Biochemist: The target is a bacterial MOSC domain-containing protein: MGSLLGIYLRPAPGASVVGAEEARAVQGRGLEGDHARGGARQVTLLAREAWNEACAEVGTELDPSLRRANLLVEGVDLVRALGGVLRVGEVRIRLRGETTPCRLMEEARPGLLRALAPAGRGGVYGEVIGGGTLRCGDPVELEG

The starting antibody Fv, numbered sequentially along each chain, is: VH: EVTLKESGPALVKPTQTLTLTCTFSGFSFGYGYQAIGWIRQPPGKALEWLANIYYNDDKYYNPSLKNRLTISKDTSKNQVVLTMTNMDPVDTATYYCARNILFGEIVWGQGTMVTVSS VL: DIQMTQSPSSLSASVGDRVTITCLASEDVRIRLAWYQQKPGKAPKLLIYALHKLQSGVPSRFSGSGSGTDYTLTISSLQPEDFATYYCQQMKSKLWTFGGGTKVEIK

Computed backbone of the complex, before any changes:
Amino acid sequence: MGSLLGIYLRPAPGASVVGAEEARAVQGRGLEGDHARGGARQVTLLAREAWNEACAEVGTELDPSLRRANLLVEGVDLVRALGGVLRVGEVRIRLRGETTPCRLMEEARPGLLRALAPAGRGGVYGEVIGGGTLRCGDPVELEG
Amino acid sequence: EVTLKESGPALVKPTQTLTLTCTFSGFSFGYGYQAIGWIRQPPGKALEWLANIYYNDDKYYNPSLKNRLTISKDTSKNQVVLTMTNMDPVDTATYYCARNILFGEIVWGQGTMVTVSS
Amino acid sequence: DIQMTQSPSSLSASVGDRVTITCLASEDVRIRLAWYQQKPGKAPKLLIYALHKLQSGVPSRFSGSGSGTDYTLTISSLQPEDFATYYCQQMKSKLWTFGGGTKVEIK
């Protein structure tokens, strides 16, 4: 139903993201090459539709990698999926909560921080509960 | 609104160096995973990619032309610059500046025609 | 680098026809494939990105498909405004490789 459009790795806090066509997800840890380490926030996800809606409200077109989420997805309602398990190809991610955008969004465009506030437009985070290789183009669906 | 505007000479003599500038607005090039590049099209012929530069200053060149091309950026001026050495009449083309984001979406400038003749 | 072979180089069709254009890549480019339309004197216009995603404002008669190394642009019912040249492009490799183009002419 949905699809994985992009993979972004954040090798260190504050570093520019690195785009990848593939990444290994490790159960209990997150993505190899990403600085996140375990806990509830092992991987972050952003819906392209939500990003586009926020940008439209402030009259701009900004690249979604600016948000620095690990996984850019489309065709799935991430907020409705909170508390459930999202399957991305062979990888399984339990969605735990909404991410909170920071001042970088407002610096990129006045008003963007506010535009990202409604209904999880800023993305979600979760835990890898089933590892594997993520590949751009993989199907994304909420498990049952 | 995102815009890209090419500027440079309309006429260049053989053996001279061409310098083209892409001036852009409506986005910040220093953030996110994105590139700006150059594509040319000789009259009546196919599109040919020349070079691109990424936000992190990584640069990539068409292998058949790499010894003639240099691409650079000045993010403070919102500019990307291409130089192409040793111009020849076969290099007569429309030159486009283009922006690429994550999944292959290219936004094109209007293009600028460069004629190479004596 | 990745080579893109586009066919046919030209075709003639009538309004209402189904038109199919093919690109062969020298290796699998997954979703990193786009299709562009270009009319004379104009810059190319994006039609399809991420293999099969329709760009905003593009009519639904355009569709993209493919797997492995074979990629296809389909126009389900050709309209007068669709007579143009079409290009495929890959960007999996950071080198922006275009196909040779397909000119669609009115019969």

Structural biologist: All structures and binding effects here are model predictions, with nothing measured in an assay.

Biochemist: What does heavy-chain Y31F do?

Structural biologist: It ranks worse than the start. In CDR-H1, Y31 rests against target L66 and L104. Phenylalanine lacks only the hydroxyl, yet the variant cannot be placed reliably. Those contacts don't explain why.

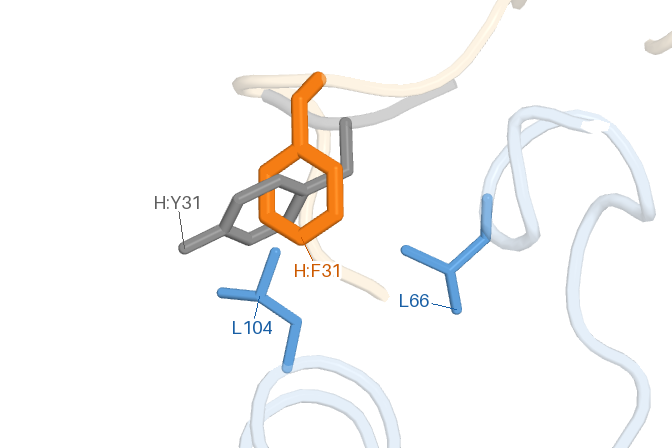
Heavy-chain Y31F, with the old side chain gray, the new one orange and target L66 and L104 blue. The close-ups each come from a single predicted structure, whose polar contacts are dashed; the text goes by what most predictions agree on, which may be fewer bonds.

Biochemist: And light-chain R32N?

Structural biologist: Predicted binding is greatly reduced. This CDR-L1 arginine forms a salt bridge with target E21, hydrogen-bonds to the L5 backbone and touches C136. Asparagine leaves the pose uncertain, and probably lacks the reach and charge for that role.

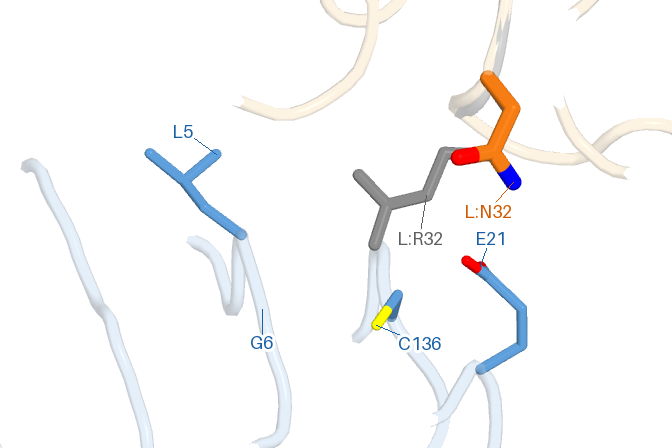
Light-chain R32N with target L5, G6, E21 and C136.

Biochemist: How about heavy-chain F103I, in CDR-H3?

Structural biologist: It ranks better and becomes the parent sequence. Phenylalanine lies against target L5, L72 and R48. Isoleucine keeps both leucines but leaves R48, which also loses contact with light-chain Y49. An aromatic ring may be more bulk than this spot needs.

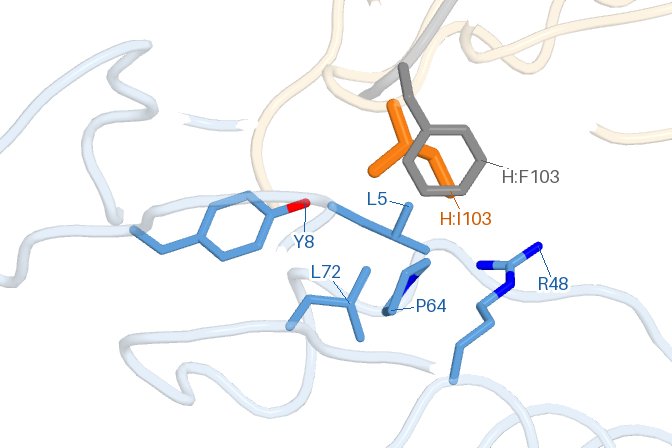
Heavy-chain F103I with target L5, Y8, R48, P64 and L72.

Biochemist: What happens with light-chain R30I?

Structural biologist: It scores far below the parent sequence. In CDR-L1, R30 lies along target R135, pairs with D138 and hydrogen-bonds to the C136 backbone. Isoleucine's side chain can make neither polar interaction, which may be why no dependable pose emerges.

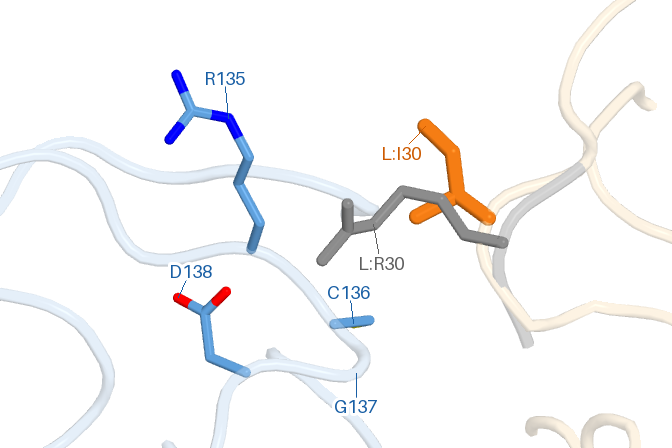
Light-chain R30I with target R135, C136, G137 and D138.

Biochemist: And heavy-chain E105I?

Structural biologist: This edit is predicted to improve binding and is carried forward. The CDR-H3 glutamate forms a salt bridge with R48 on a target helix, whereas isoleucine only grazes it. Meanwhile, light-chain Y49 regains its hydrogen bond to target R48, and the heavy-chain G30 backbone gains one to target S16. These may outweigh the lost bridge.

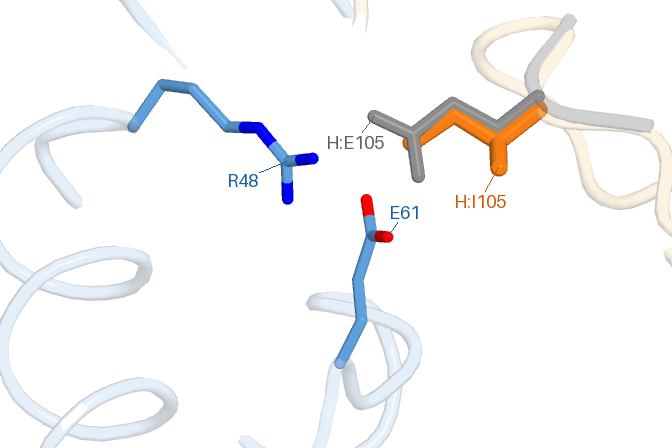
Heavy-chain E105I with target R48 and E61.

Biochemist: What about heavy-chain I101Y, also in CDR-H3?

Structural biologist: It ranks far worse. Isoleucine sits against D63 in a target loop, and tyrosine extends to P64 as well. Light-chain Y49 adds packing against target R48, but heavy-chain G30 loses its bond to target S16. The ring may disturb the wider fit despite touching more locally.

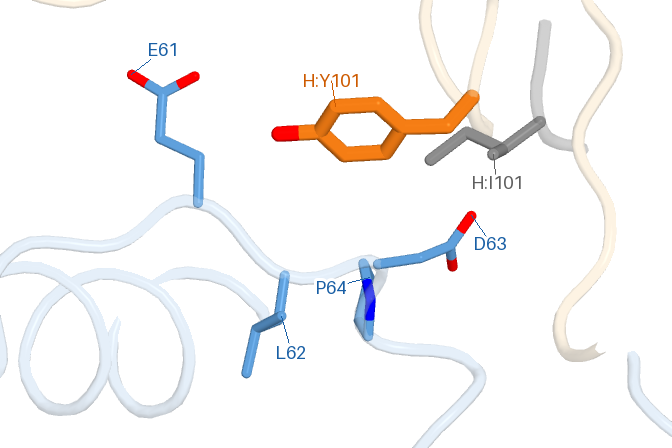
Heavy-chain I101Y with target E61, L62, D63 and P64.

Biochemist: And heavy-chain I101H?

Structural biologist: It is predicted to bind much worse than the parent sequence. Histidine keeps the contact with target D63 and adds hydrogen bonds to its side chain and backbone, so the contacts don't account for the drop. Together with tyrosine, it suggests that rings fit poorly here.

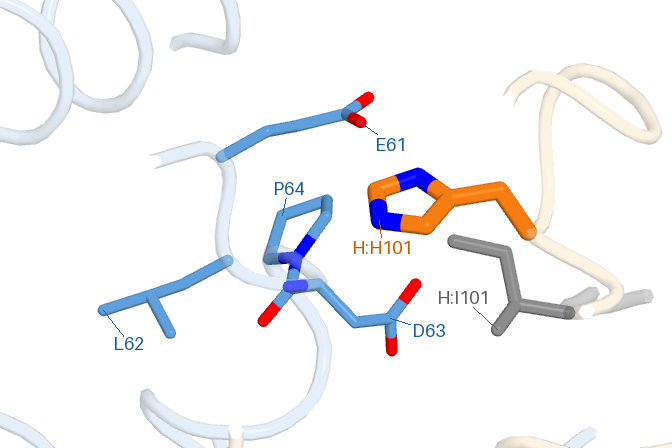
Heavy-chain I101H with target E61, L62, D63 and P64.

Biochemist: What if heavy-chain I101N and I103D come with light-chain H52E?

Structural biologist: That variant scores above the parent sequence and replaces it. Heavy-chain D103 trades packing against target L5, P64 and L72 for a salt bridge with R48, while heavy-chain N101 only brushes target D63. In CDR-L2, light-chain H52 has a marginal contact with target E74, and its replacement has no consistent partner.

The pose shifts. Heavy-chain Y31 meets target S16, heavy-chain Y33 meets target G6, and heavy-chain G32 bonds to target G19, backbone to backbone. Heavy-chain L102 leaves target Y8, and the hydrogen bonds from heavy-chain G30 and light-chain Y49 disappear. This variant alone cannot tell us which edit helps.

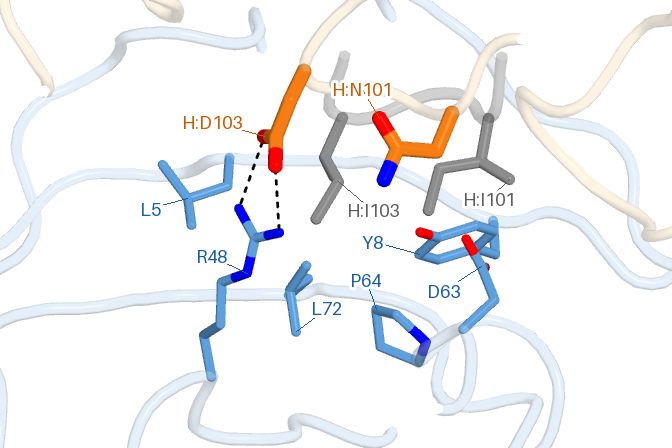
Heavy-chain I103D and I101N with target L5, Y8, R48, D63, P64 and L72.

Biochemist: How does light-chain K53L fare?

Structural biologist: It is predicted to impair binding severely. This CDR-L2 lysine forms a salt bridge with E74 on a target strand. With leucine the pose is unresolved, suggesting that this parent sequence relies on the charge pair.

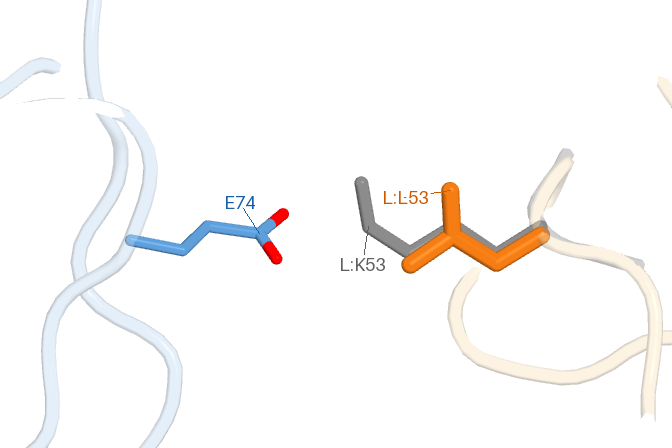
Light-chain K53L with target E74.

Biochemist: And light-chain K53L together with heavy-chain N101I and D103I?

Structural biologist: The combination ranks far worse. Light-chain L53 lies against target L5 and E74, and heavy-chain I101 against target D63, while heavy-chain I103 finds no stable contact. The salt bridges to target R48 and E74 are gone, and a shifted pose breaks the backbone bonds from heavy-chain G32 to target V17 and G19. The new contacts apparently cannot compensate.

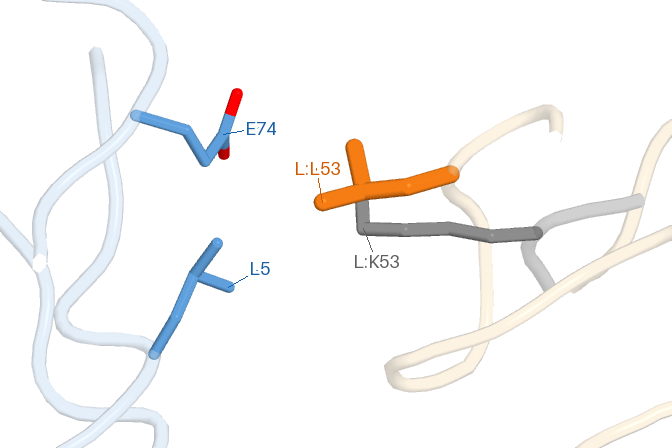
Light-chain K53L with target L5 and E74.

Biochemist: What does heavy-chain N101I do alone?

Structural biologist: Predicted binding is sharply reduced. Isoleucine makes fuller contact with target D63, but the binder moves. Heavy-chain Y33 and Y55 gain hydrogen bonds to target S65 and V17, respectively, while heavy-chain G32 loses its backbone bonds and heavy-chain Y31 leaves target S16. This isolates asparagine's value in this background, perhaps because a small polar residue permits the CDR-H1 backbone pairing.

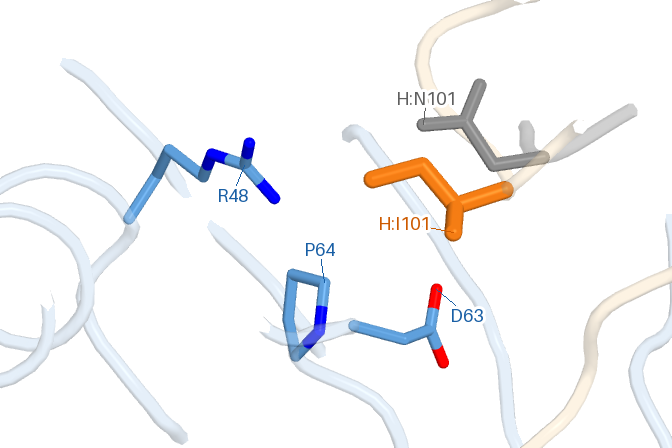
Heavy-chain N101I with target R48, D63 and P64.

Biochemist: What about heavy-chain D103I with light-chain E52H and K53L?

Structural biologist: Predicted binding is about unchanged, and the parent sequence stays. The salt bridges to target R48 and E74 go, but heavy-chain I103 nestles against target L5 and L72. Light-chain H52 hydrogen-bonds to target E74, and light-chain L53 touches target L5, R48 and E74.

In the shifted pose, target D63 gains a salt bridge with heavy-chain R99 and a hydrogen bond with heavy-chain N101, while heavy-chain Y33 loses target G6, I7 and Y8. The gains seem to balance the losses, so the cost of removing the lysine depends on the surrounding sequence.

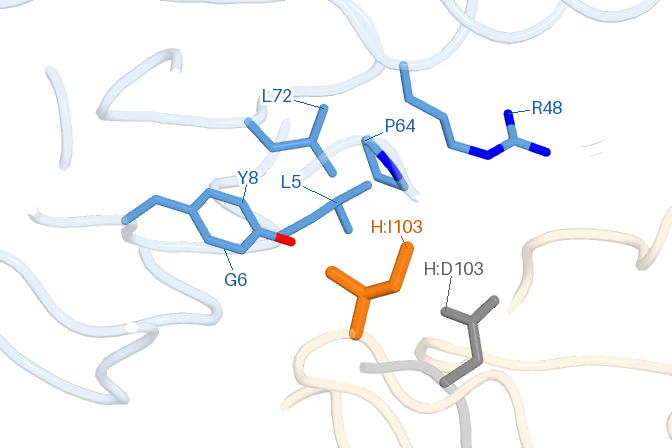
Heavy-chain D103I with target L5, G6, Y8, R48, P64 and L72.

Biochemist: And heavy-chain D103I by itself?

Structural biologist: It scores below the parent sequence. Isoleucine exchanges the bridge to target R48 for contact with L5 and L72. Heavy-chain N101 gains a hydrogen bond to target D63, but the pose moves and heavy-chain G32 loses its backbone pairing. Aspartate probably helps through both its charge and the pose it supports.

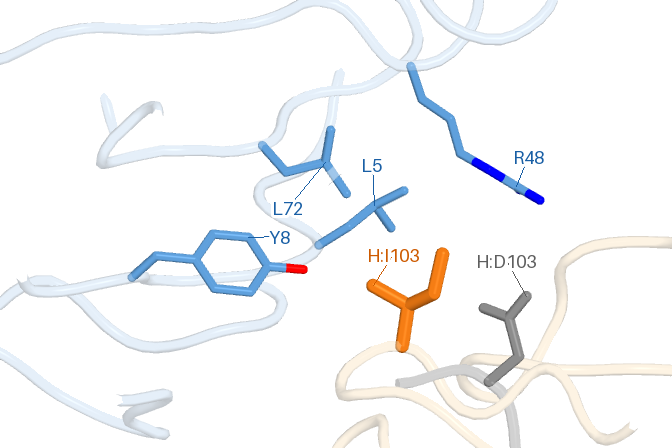
Heavy-chain D103I with target L5, Y8, R48 and L72.

Biochemist: What does heavy-chain Y33N do?

Structural biologist: It is predicted to bind worse. This CDR-H1 tyrosine spans target G6, I7, Y8, G19 and A20, hydrogen-bonding to the backbones of I7 and A20. Asparagine reaches only G19, and neighbouring heavy-chain Y31 and G32 lose contacts too. The ring likely braces this loop against the target.

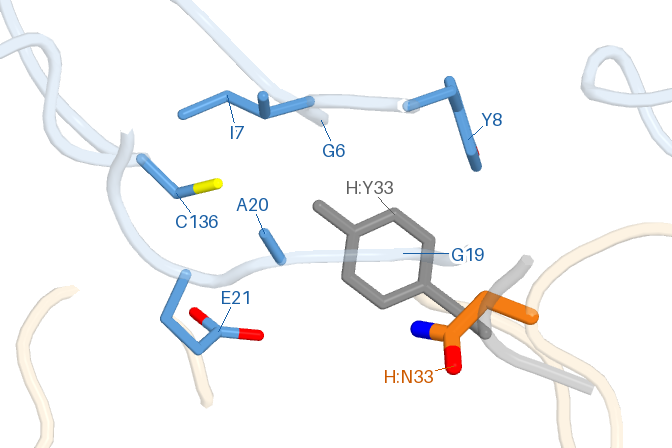
Heavy-chain Y33N with target G6, I7, Y8, G19, A20, E21 and C136.

Biochemist: Which design ranks best overall?

Structural biologist: The one carrying heavy-chain I101N, F103D and E105I with light-chain H52E. It ranks far better than the start and has a confidently predicted interface: VH: EVTLKESGPALVKPTQTLTLTCTFSGFSFGYGYQAIGWIRQPPGKALEWLANIYYNDDKYYNPSLKNRLTISKDTSKNQVVLTMTNMDPVDTATYYCARNNLDGIIVWGQGTMVTVSS VL: DIQMTQSPSSLSASVGDRVTITCLASEDVRIRLAWYQQKPGKAPKLLIYALEKLQSGVPSRFSGSGSGTDYTLTISSLQPEDFATYYCQQMKSKLWTFGGGTKVEIK

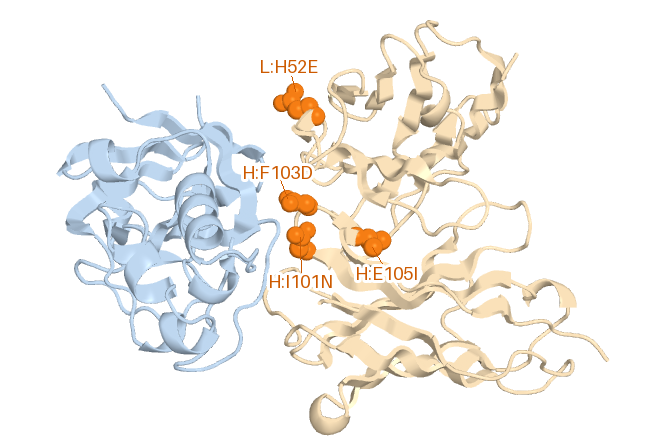
The whole final complex, with the target pale blue, the binder pale orange and side chains that differ from the start as orange spheres.

Biochemist: So what does this target want from a binder?

Structural biologist: The predictions favor complementary charges: light-chain R30, R32 and K53 facing target D138, E21 and E74, respectively, and heavy-chain D103 facing target R48. Nonpolar light-chain I31 and heavy-chain L102 cover target L5, though no variant tests them.

On the heavy chain, they favor tyrosine at 31 and 33, flanking the G32 backbone that pairs with target V17 and G19, along with a small polar asparagine at 101 and isoleucine over glutamate at 105. Light-chain E52 has no demonstrated benefit of its own.

They argue against rings at heavy-chain 101 or 103, short neutral replacements for light-chain R30 and R32, and removing light-chain K53 without compensating contacts. An extra local contact can cost a better fit elsewhere, so each edit needs judging across the whole interface.